Engineer: What surface does our nanobody cover on the MI domain of rabbit eukaryotic translation initiation factor 4 gamma 1?

Target: ELEKKSKAIIEEYLHLNDMKEAVQCVQELASPSLLFIFVRHGIESTLERSAIARERMGQLLHQLLCAGHLSTAQYYQGLYEILELAEDMEIDIPHVWLYLAELVTPIMQEGGVPMGELFREIT

Starting binder: EVQLVESGGGLVQPGGSLTLSCAASGFTRIIFAIAWYRQAPGKKRELVAYILLKVVTYLMDSVKGRFTISRDNAKNSVYLQMNSLRAEDTAVYYCAKLGPESIKLGESGFGYWGQGTLVTVSS

In silico complex, binder last:
Amino acid sequence: ELEKKSKAIIEEYLHLNDMKEAVQCVQELASPSLLFIFVRHGIESTLERSAIARERMGQLLHQLLCAGHLSTAQYYQGLYEILELAEDMEIDIPHVWLYLAELVTPIMQEGGVPMGELFREIT
Amino acid sequence: EVQLVESGGGLVQPGGSLTLSCAASGFTRIIFAIAWYRQAPGKKRELVAYILLKVVTYLMDSVKGRFTISRDNAKNSVYLQMNSLRAEDTAVYYCAKLGPESIKLGESGFGYWGQGTLVTVSS
């Protein structure tokens, strides 16, 4: 089932940091219309891990998009499922918005805008 | 209907201040990224500022220290505070929202645009 396979790929990738192997494993899922599940689990699994783990996951998702294995529609769907829960997650993960910003940064910068500055508080 | 409405433009003397606001309505999902662009007569439209996930902000170099971008998530509004205005700041200012099918920060990725508000800095 796709959820178990996705979690296994994510855990192996975050442990080994082998981008090529992870991309190949995602391709072998042969489930392009369901990859939002992979995206959601990938993002969710890093929210309570290190900044390096979030950077690695962001880079993997970016590579999958660039290579055409992950559609923008599927990325967006998975991301929005997490964003809809982010205020509730903030109770247990106070910096969740910072962590989500870290995850999306590699992809967002391809639009050609300069790197933004990270603020802890916005009023 | 999905709308972005700018307000706060007007005529101001050099050294003056204006606050532009961008009110977003008709959106059912969390606003991911909003930018301010400006276009002076005869010039290309240029990015002035953006805010991403309420924690990442960007300001173009020529306005750093003079402009501030902020958001009010409860009102789905983004503000551009413009201080120490100069004649070169004269332009039509547009707010733009990243579309649900676009994940790249760039003019082509902003799928929703307001009508613009004119800022004139003149003696």

Analyst: A largely hydrophobic stretch of helices and an adjoining loop. All structures and effects here are computed predictions, with no binding measurements behind them. Numbering is sequential along each chain, not by antibody convention. Each step mutates the template, the best design so far.

Engineer: Does V56H/L98W/K104Q/L105V hurt binding?

Analyst: No, predicted binding is essentially unchanged, so the template stays. The pose shifts, and the binder's CDR3 loses its salt bridge to target Glu110 and backbone hydrogen bonds to Met108 and Val113. Binder Gln104 and His56 form hydrogen bonds to target Tyr76 and Met115, perhaps compensating.

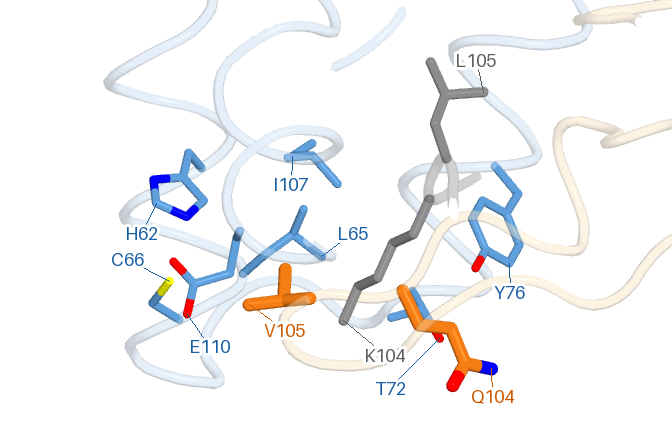
L105V and K104Q near target Leu65, Tyr76 and Glu110, with old side chains gray (overlaid on the new pose), new ones orange and target residues blue. Throughout, dashed lines are the polar contacts of just the one model drawn; only those that persist from model to model count as bonds in the text.

Engineer: Tell me whether V55F binds better or worse than the template.

Analyst: Neither; the predictions are about equal, and valine stays. In CDR2, phenylalanine still touches target Trp97 and reaches Arg120, but the backbone hydrogen bond to Phe119 disappears.

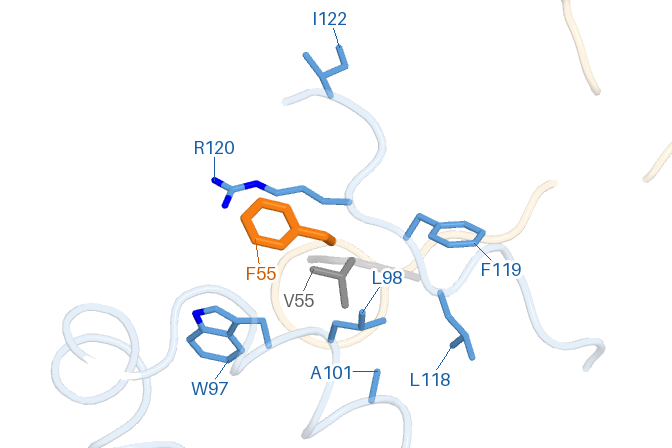
V55F beside target Trp97, Phe119 and Arg120.

Engineer: Is complex formation favoured or disfavoured by G99M?

Analyst: Slightly favoured in the prediction, so it joins the template. The contacts don't explain why: this CDR3 position loses its backbone hydrogen bond to target Tyr76, and methionine finds no lasting partner.

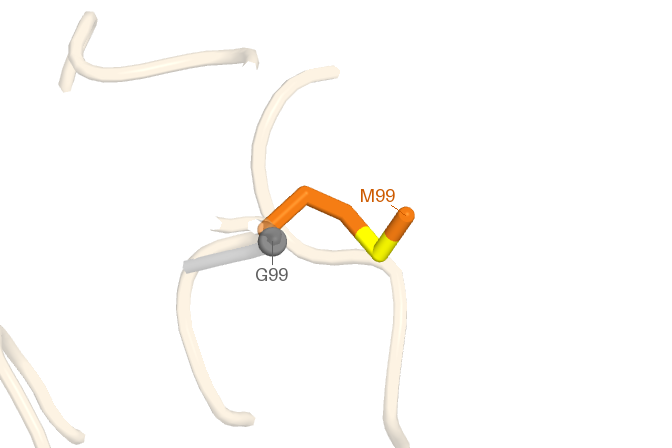
G99M, with no target residue close enough to draw.

Engineer: Would I30V/A33V/K54G/I103L bind any differently?

Analyst: Yes, more strongly by prediction, and all four carry forward. In a shifted pose, binder Leu103 keeps target Tyr75 and Ile107 and adds Leu65, Thr72 and Tyr76. Binder Val30 retains target Leu83 and Trp97, while Gly54 gives up lysine's salt bridge to target Glu87. Leucine may fit the hydrophobic patch better, but no single mutation can take the credit.

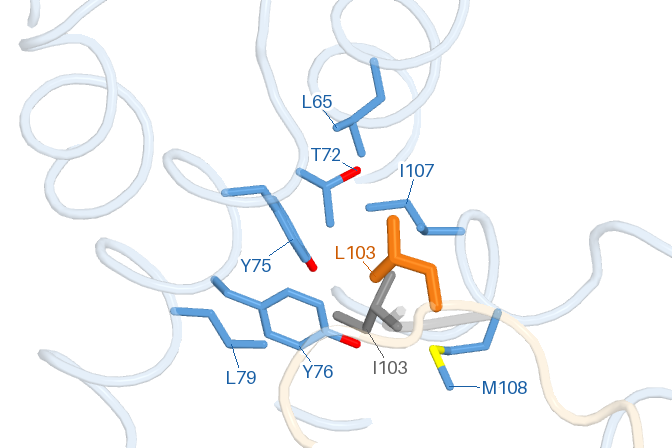
I103L among target Leu65, Thr72, Tyr75, Tyr76 and Ile107.

Engineer: Does R29Y/L103F hurt binding?

Analyst: No, modelled binding holds level, and neither is kept. In CDR1, Tyr29 trades arginine's salt bridge to target Glu84 for hydrogen bonds to the backbone of Leu83, Ala86 and Glu87. Binder Phe103 touches the same residues as leucine.

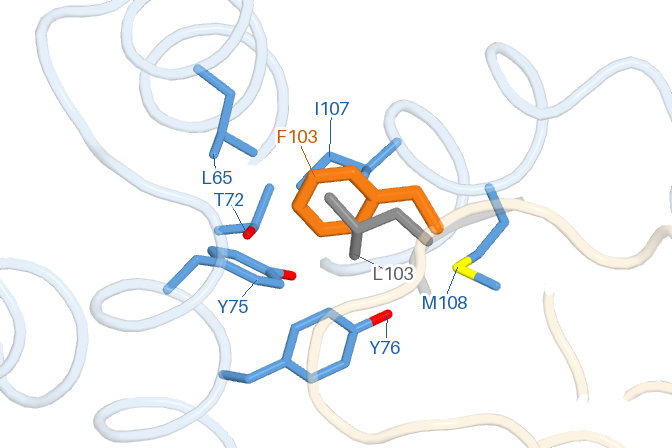
L103F among target Tyr75, Tyr76 and Ile107.

Engineer: Is binding better or worse with P100L?

Analyst: Neither, as predicted, so proline stays. It only grazes target Tyr76 and Tyr80, whereas leucine rests against Tyr76 and Leu79. Binder Ser102 loses its backbone hydrogen bond to target Tyr76, possibly offsetting that.

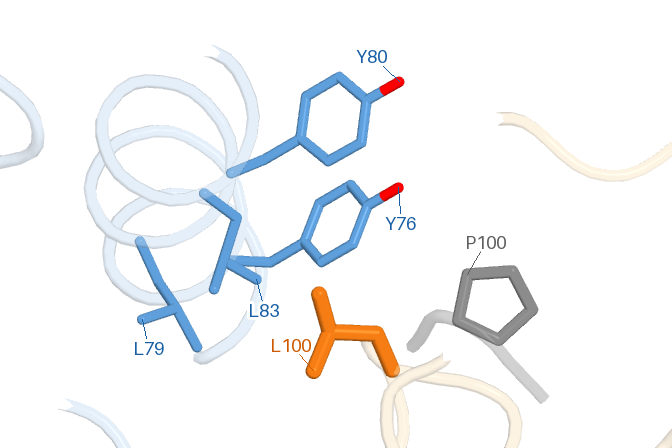
P100L beside target Tyr76, Leu79 and Tyr80.

Engineer: Does Y58G favour or disfavour the complex?

Analyst: Neither; predicted formation is unaffected, and the template stands. Removing this CDR2 ring ends its packing against target Pro114, while binder Val33 and Tyr50 pick up target Met108 and Met115. The ring seems dispensable here.

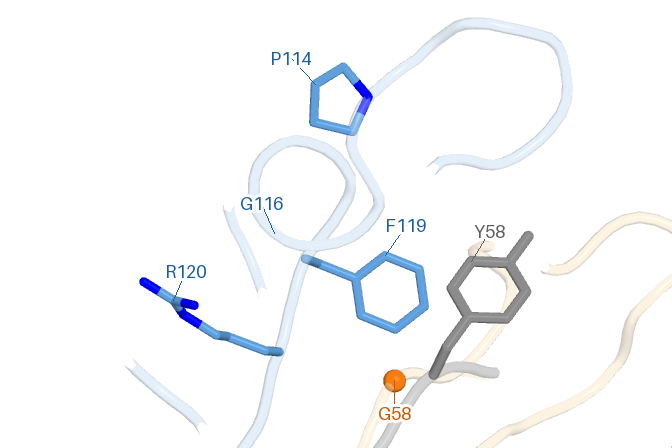
Y58G near target Pro114, Phe119 and Arg120.

Engineer: Would F32L/E101F change binding?

Analyst: Yes, it is predicted to strengthen, making this the template. In CDR1, the smaller Leu32 keeps target Tyr76 and Met108 but releases Leu79 and Val104. In CDR3, Phe101 lies against target Ala73 and Tyr76, where glutamate hardly made contact. This step alone cannot separate their effects.

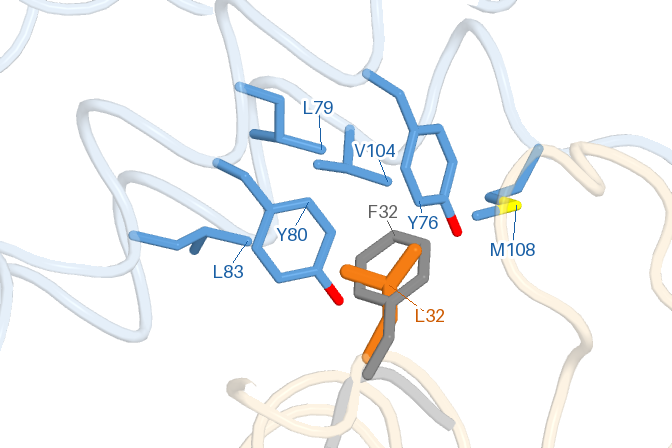
F32L near target Tyr76, Leu79, Val104 and Met108.

Engineer: Does L52I hurt binding?

Analyst: No, computed binding is much the same, so leucine stays. The pose shifts, and this CDR2 side chain exchanges target Ala101, Val104 and Met115 for Thr105 and Met108, apparently an even trade in packing.

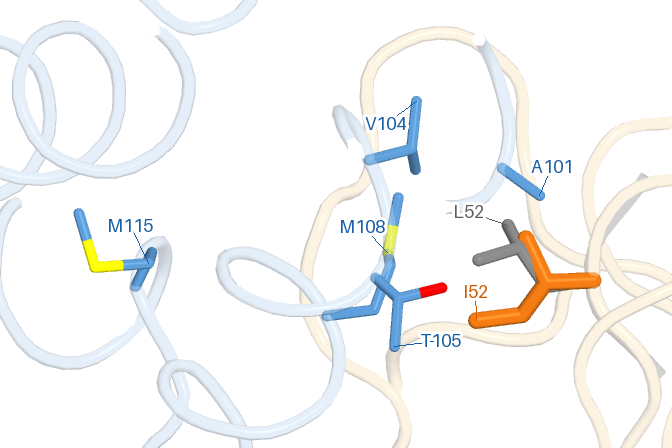
L52I near target Ala101, Thr105 and Met108.

Engineer: Tell me whether L53F/Y58F binds better or worse.

Analyst: Worse in the prediction, so both are dropped. Binder Phe53 keeps leucine's target partners, Leu83, Trp97, Leu100 and Ala101, while Phe58 swaps target Val113 for Thr105. The pose shifts, and binder Val30 loses its hold on target Tyr80, Leu83 and Trp97. The larger ring at 53 may displace CDR1, though either mutation could be responsible.

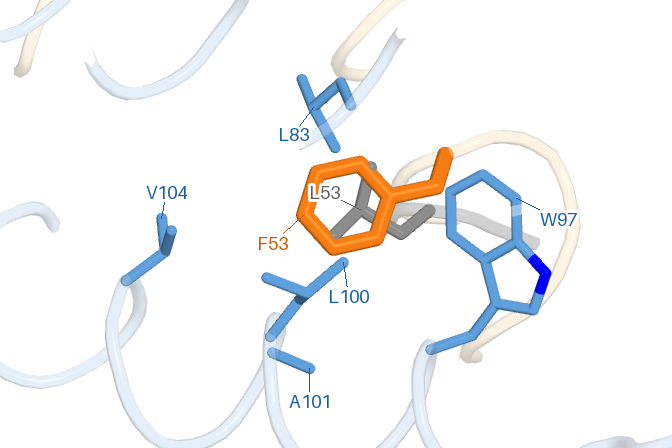
L53F among target Leu83, Trp97, Leu100 and Ala101.

Engineer: Is the complex favoured or disfavoured by V30Y/Y58G/L59Y/S108E?

Analyst: Neither, by prediction, and the template stays. Binder Tyr30 keeps target Trp97 and the backbone hydrogen bond to Tyr80, but loses Leu83. Binder Gly58 gives up target Val113 and Leu118, and the other two new residues merely brush the surface.

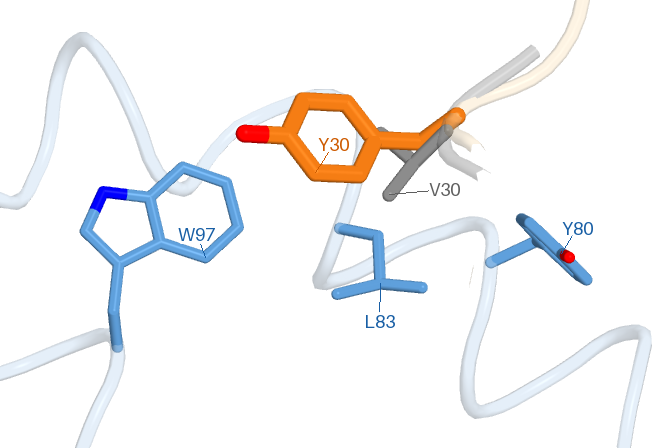
V30Y beside target Tyr80, Leu83 and Trp97.

Engineer: Would R29I bind any differently?

Analyst: Yes, more weakly as modelled, so arginine stays. Isoleucine touches target Tyr80 and Glu84 but cannot form the salt bridge. Tyrosine supplied hydrogen bonds instead, so this position may prefer a side chain capable of polar contacts.

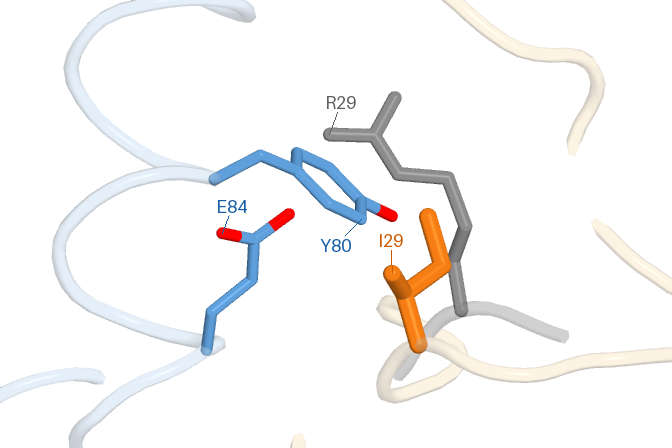
R29I beside target Tyr80 and Glu84.

Engineer: Does S102M/L103I hurt binding?

Analyst: Yes, predicted binding is far worse, and neither is kept. Binder Met102, like serine, only skims the target. Binder Ile103 retains target Tyr75 and Ile107 but loses Leu65, Thr72, Tyr76 and a backbone hydrogen bond to Gln109. Branching next to the backbone may suit this patch poorly, although methionine could share the blame.

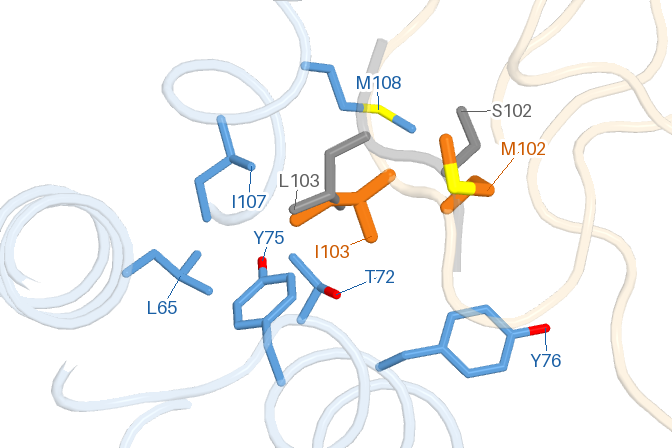
L103I and S102M near target Leu65, Thr72, Tyr75 and Tyr76.

Engineer: Is binding better or worse with L103W?

Analyst: Neither; it is predicted to be about equal, so leucine stays. Tryptophan keeps most of the patch, exchanging target Leu65 for Met108 as the pose shifts. Binder Arg29 loses its salt bridge, suggesting that bond is not indispensable.

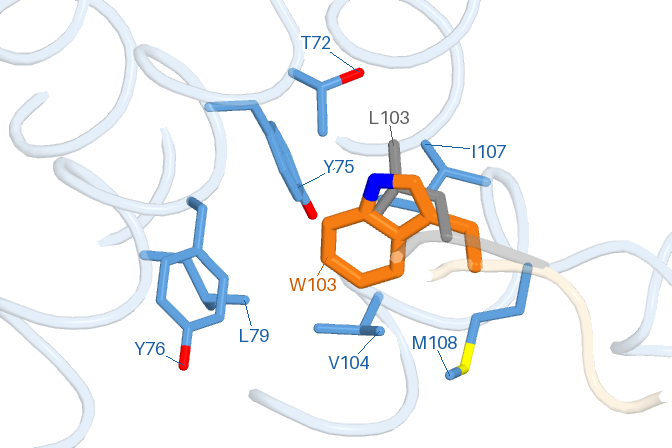
L103W among target Tyr75, Tyr76, Ile107 and Met108.

Engineer: Does M99V favour or disfavour the complex?

Analyst: It slightly disfavours it in the model, so methionine remains. Both residues only graze target Tyr76. The cost may be indirect, since binder Leu103 loses target Leu65 and Thr72.

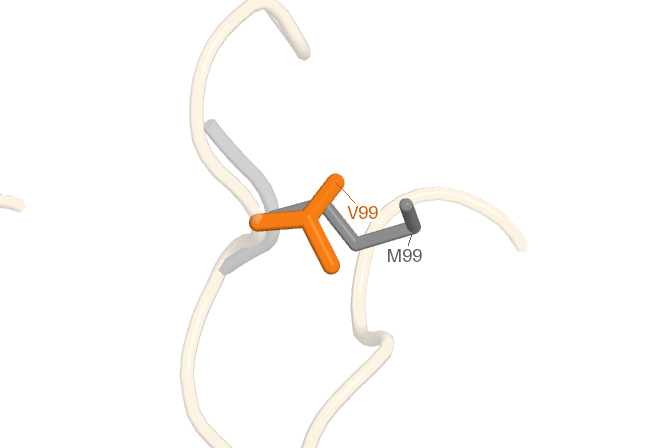
M99V, with no target residue near enough to show.

Engineer: Would Y58D/L103Y change binding?

Analyst: Yes, it is expected to weaken, and the template stands. In a shifted pose, binder Tyr103 stops packing against target Leu65, Thr72, Tyr75 and Tyr76, though it gains a backbone hydrogen bond to Tyr76. Binder Asp58 trades target Val113 and Leu118 for Phe119. Both bring polar groups to hydrophobic surfaces, so either might be costly.

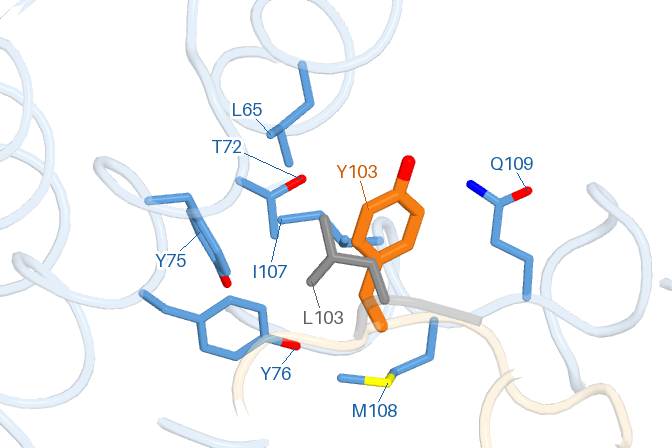
L103Y near target Tyr76, Ile107, Met108 and Gln109.

Engineer: Does L105F hurt binding?

Analyst: Yes, predicted binding falls, so leucine stays. In CDR3, phenylalanine keeps target Met108 and adds Ile107, Gly111 and Val113, but loses Met115 and the backbone hydrogen bond to Gln109. The ring may prevent the loop from seating as before.

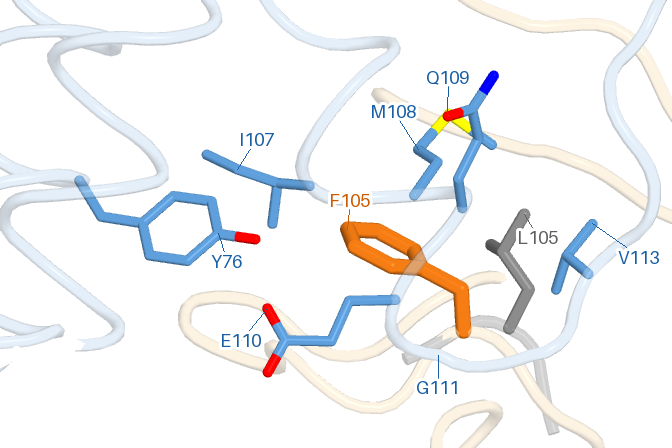
L105F near target Met108, Gln109 and Val113.

Engineer: Tell me whether F101E binds better or worse.

Analyst: Better in the prediction, so the template returns to glutamate. Both residues touch target Ala73 and Tyr76, leaving the gain unexplained by contacts. This also isolates F32L, which evidently helps without its earlier partner.

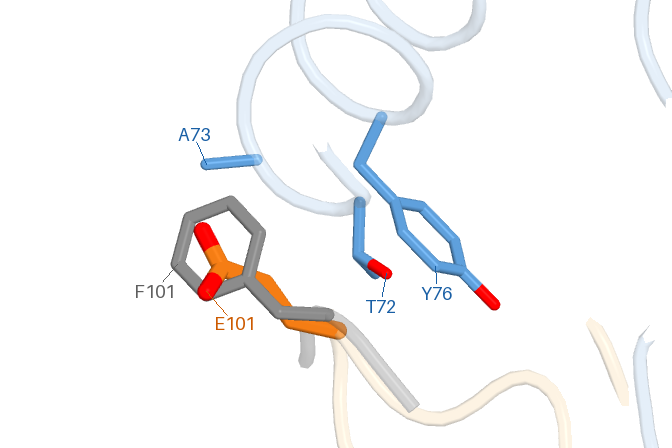
F101E beside target Thr72, Ala73 and Tyr76.

Engineer: Is complex formation favoured or disfavoured by I31P?

Analyst: Disfavoured, as modelled, so isoleucine stays. Neither residue touches the target consistently, but binder Arg29 loses its salt bridge, and binder Val30 and Leu53 lose target Leu83. Proline's restricted backbone may distort CDR1.

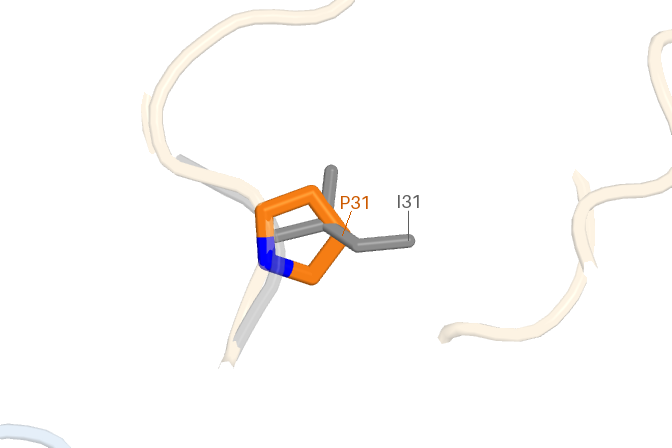
I31P, with no target residue within drawing distance.

Engineer: Which design ranks highest overall?

Analyst: The one carrying I30V/F32L/A33V/K54G/G99M/I103L. It is predicted to bind far better than the start, with moderate confidence in its modelled interface.

Final binder: EVQLVESGGGLVQPGGSLTLSCAASGFTRVILVIAWYRQAPGKKRELVAYILLGVVTYLMDSVKGRFTISRDNAKNSVYLQMNSLRAEDTAVYYCAKLMPESLKLGESGFGYWGQGTLVTVSS

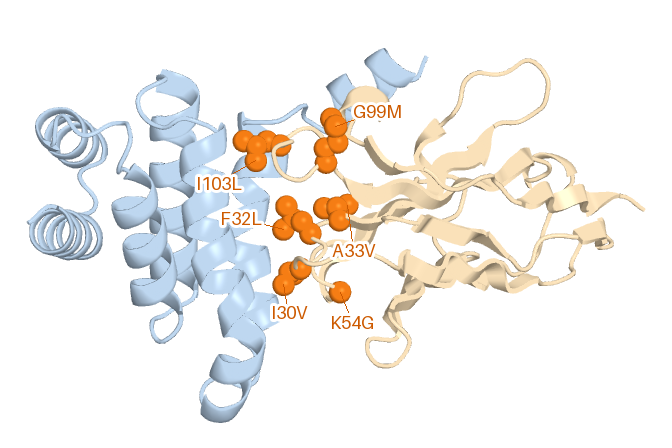
The final complex, with the target pale blue, the binder pale orange and side chains that differ from the start as orange spheres.

Engineer: What does this target want from a binder?

Analyst: The predictions favour mostly aliphatic side chains on its hydrophobic patches. Binder Val30 and Leu53 cover target Leu83 and Trp97, while binder Leu32 and Leu105 meet target Met108. Binder Leu103 sits against target Thr72, Tyr75, Tyr76 and Ile107, where phenylalanine or tryptophan is also tolerated. Around these, they favour arginine at binder position 29, facing target Glu84, glutamate at 101 and, slightly, methionine at 99.

They disfavour isoleucine at binder position 29, proline at 31 and phenylalanine at 105. Phenylalanine at 53 and isoleucine or tyrosine at 103 also look risky, though that evidence comes only from combined mutations.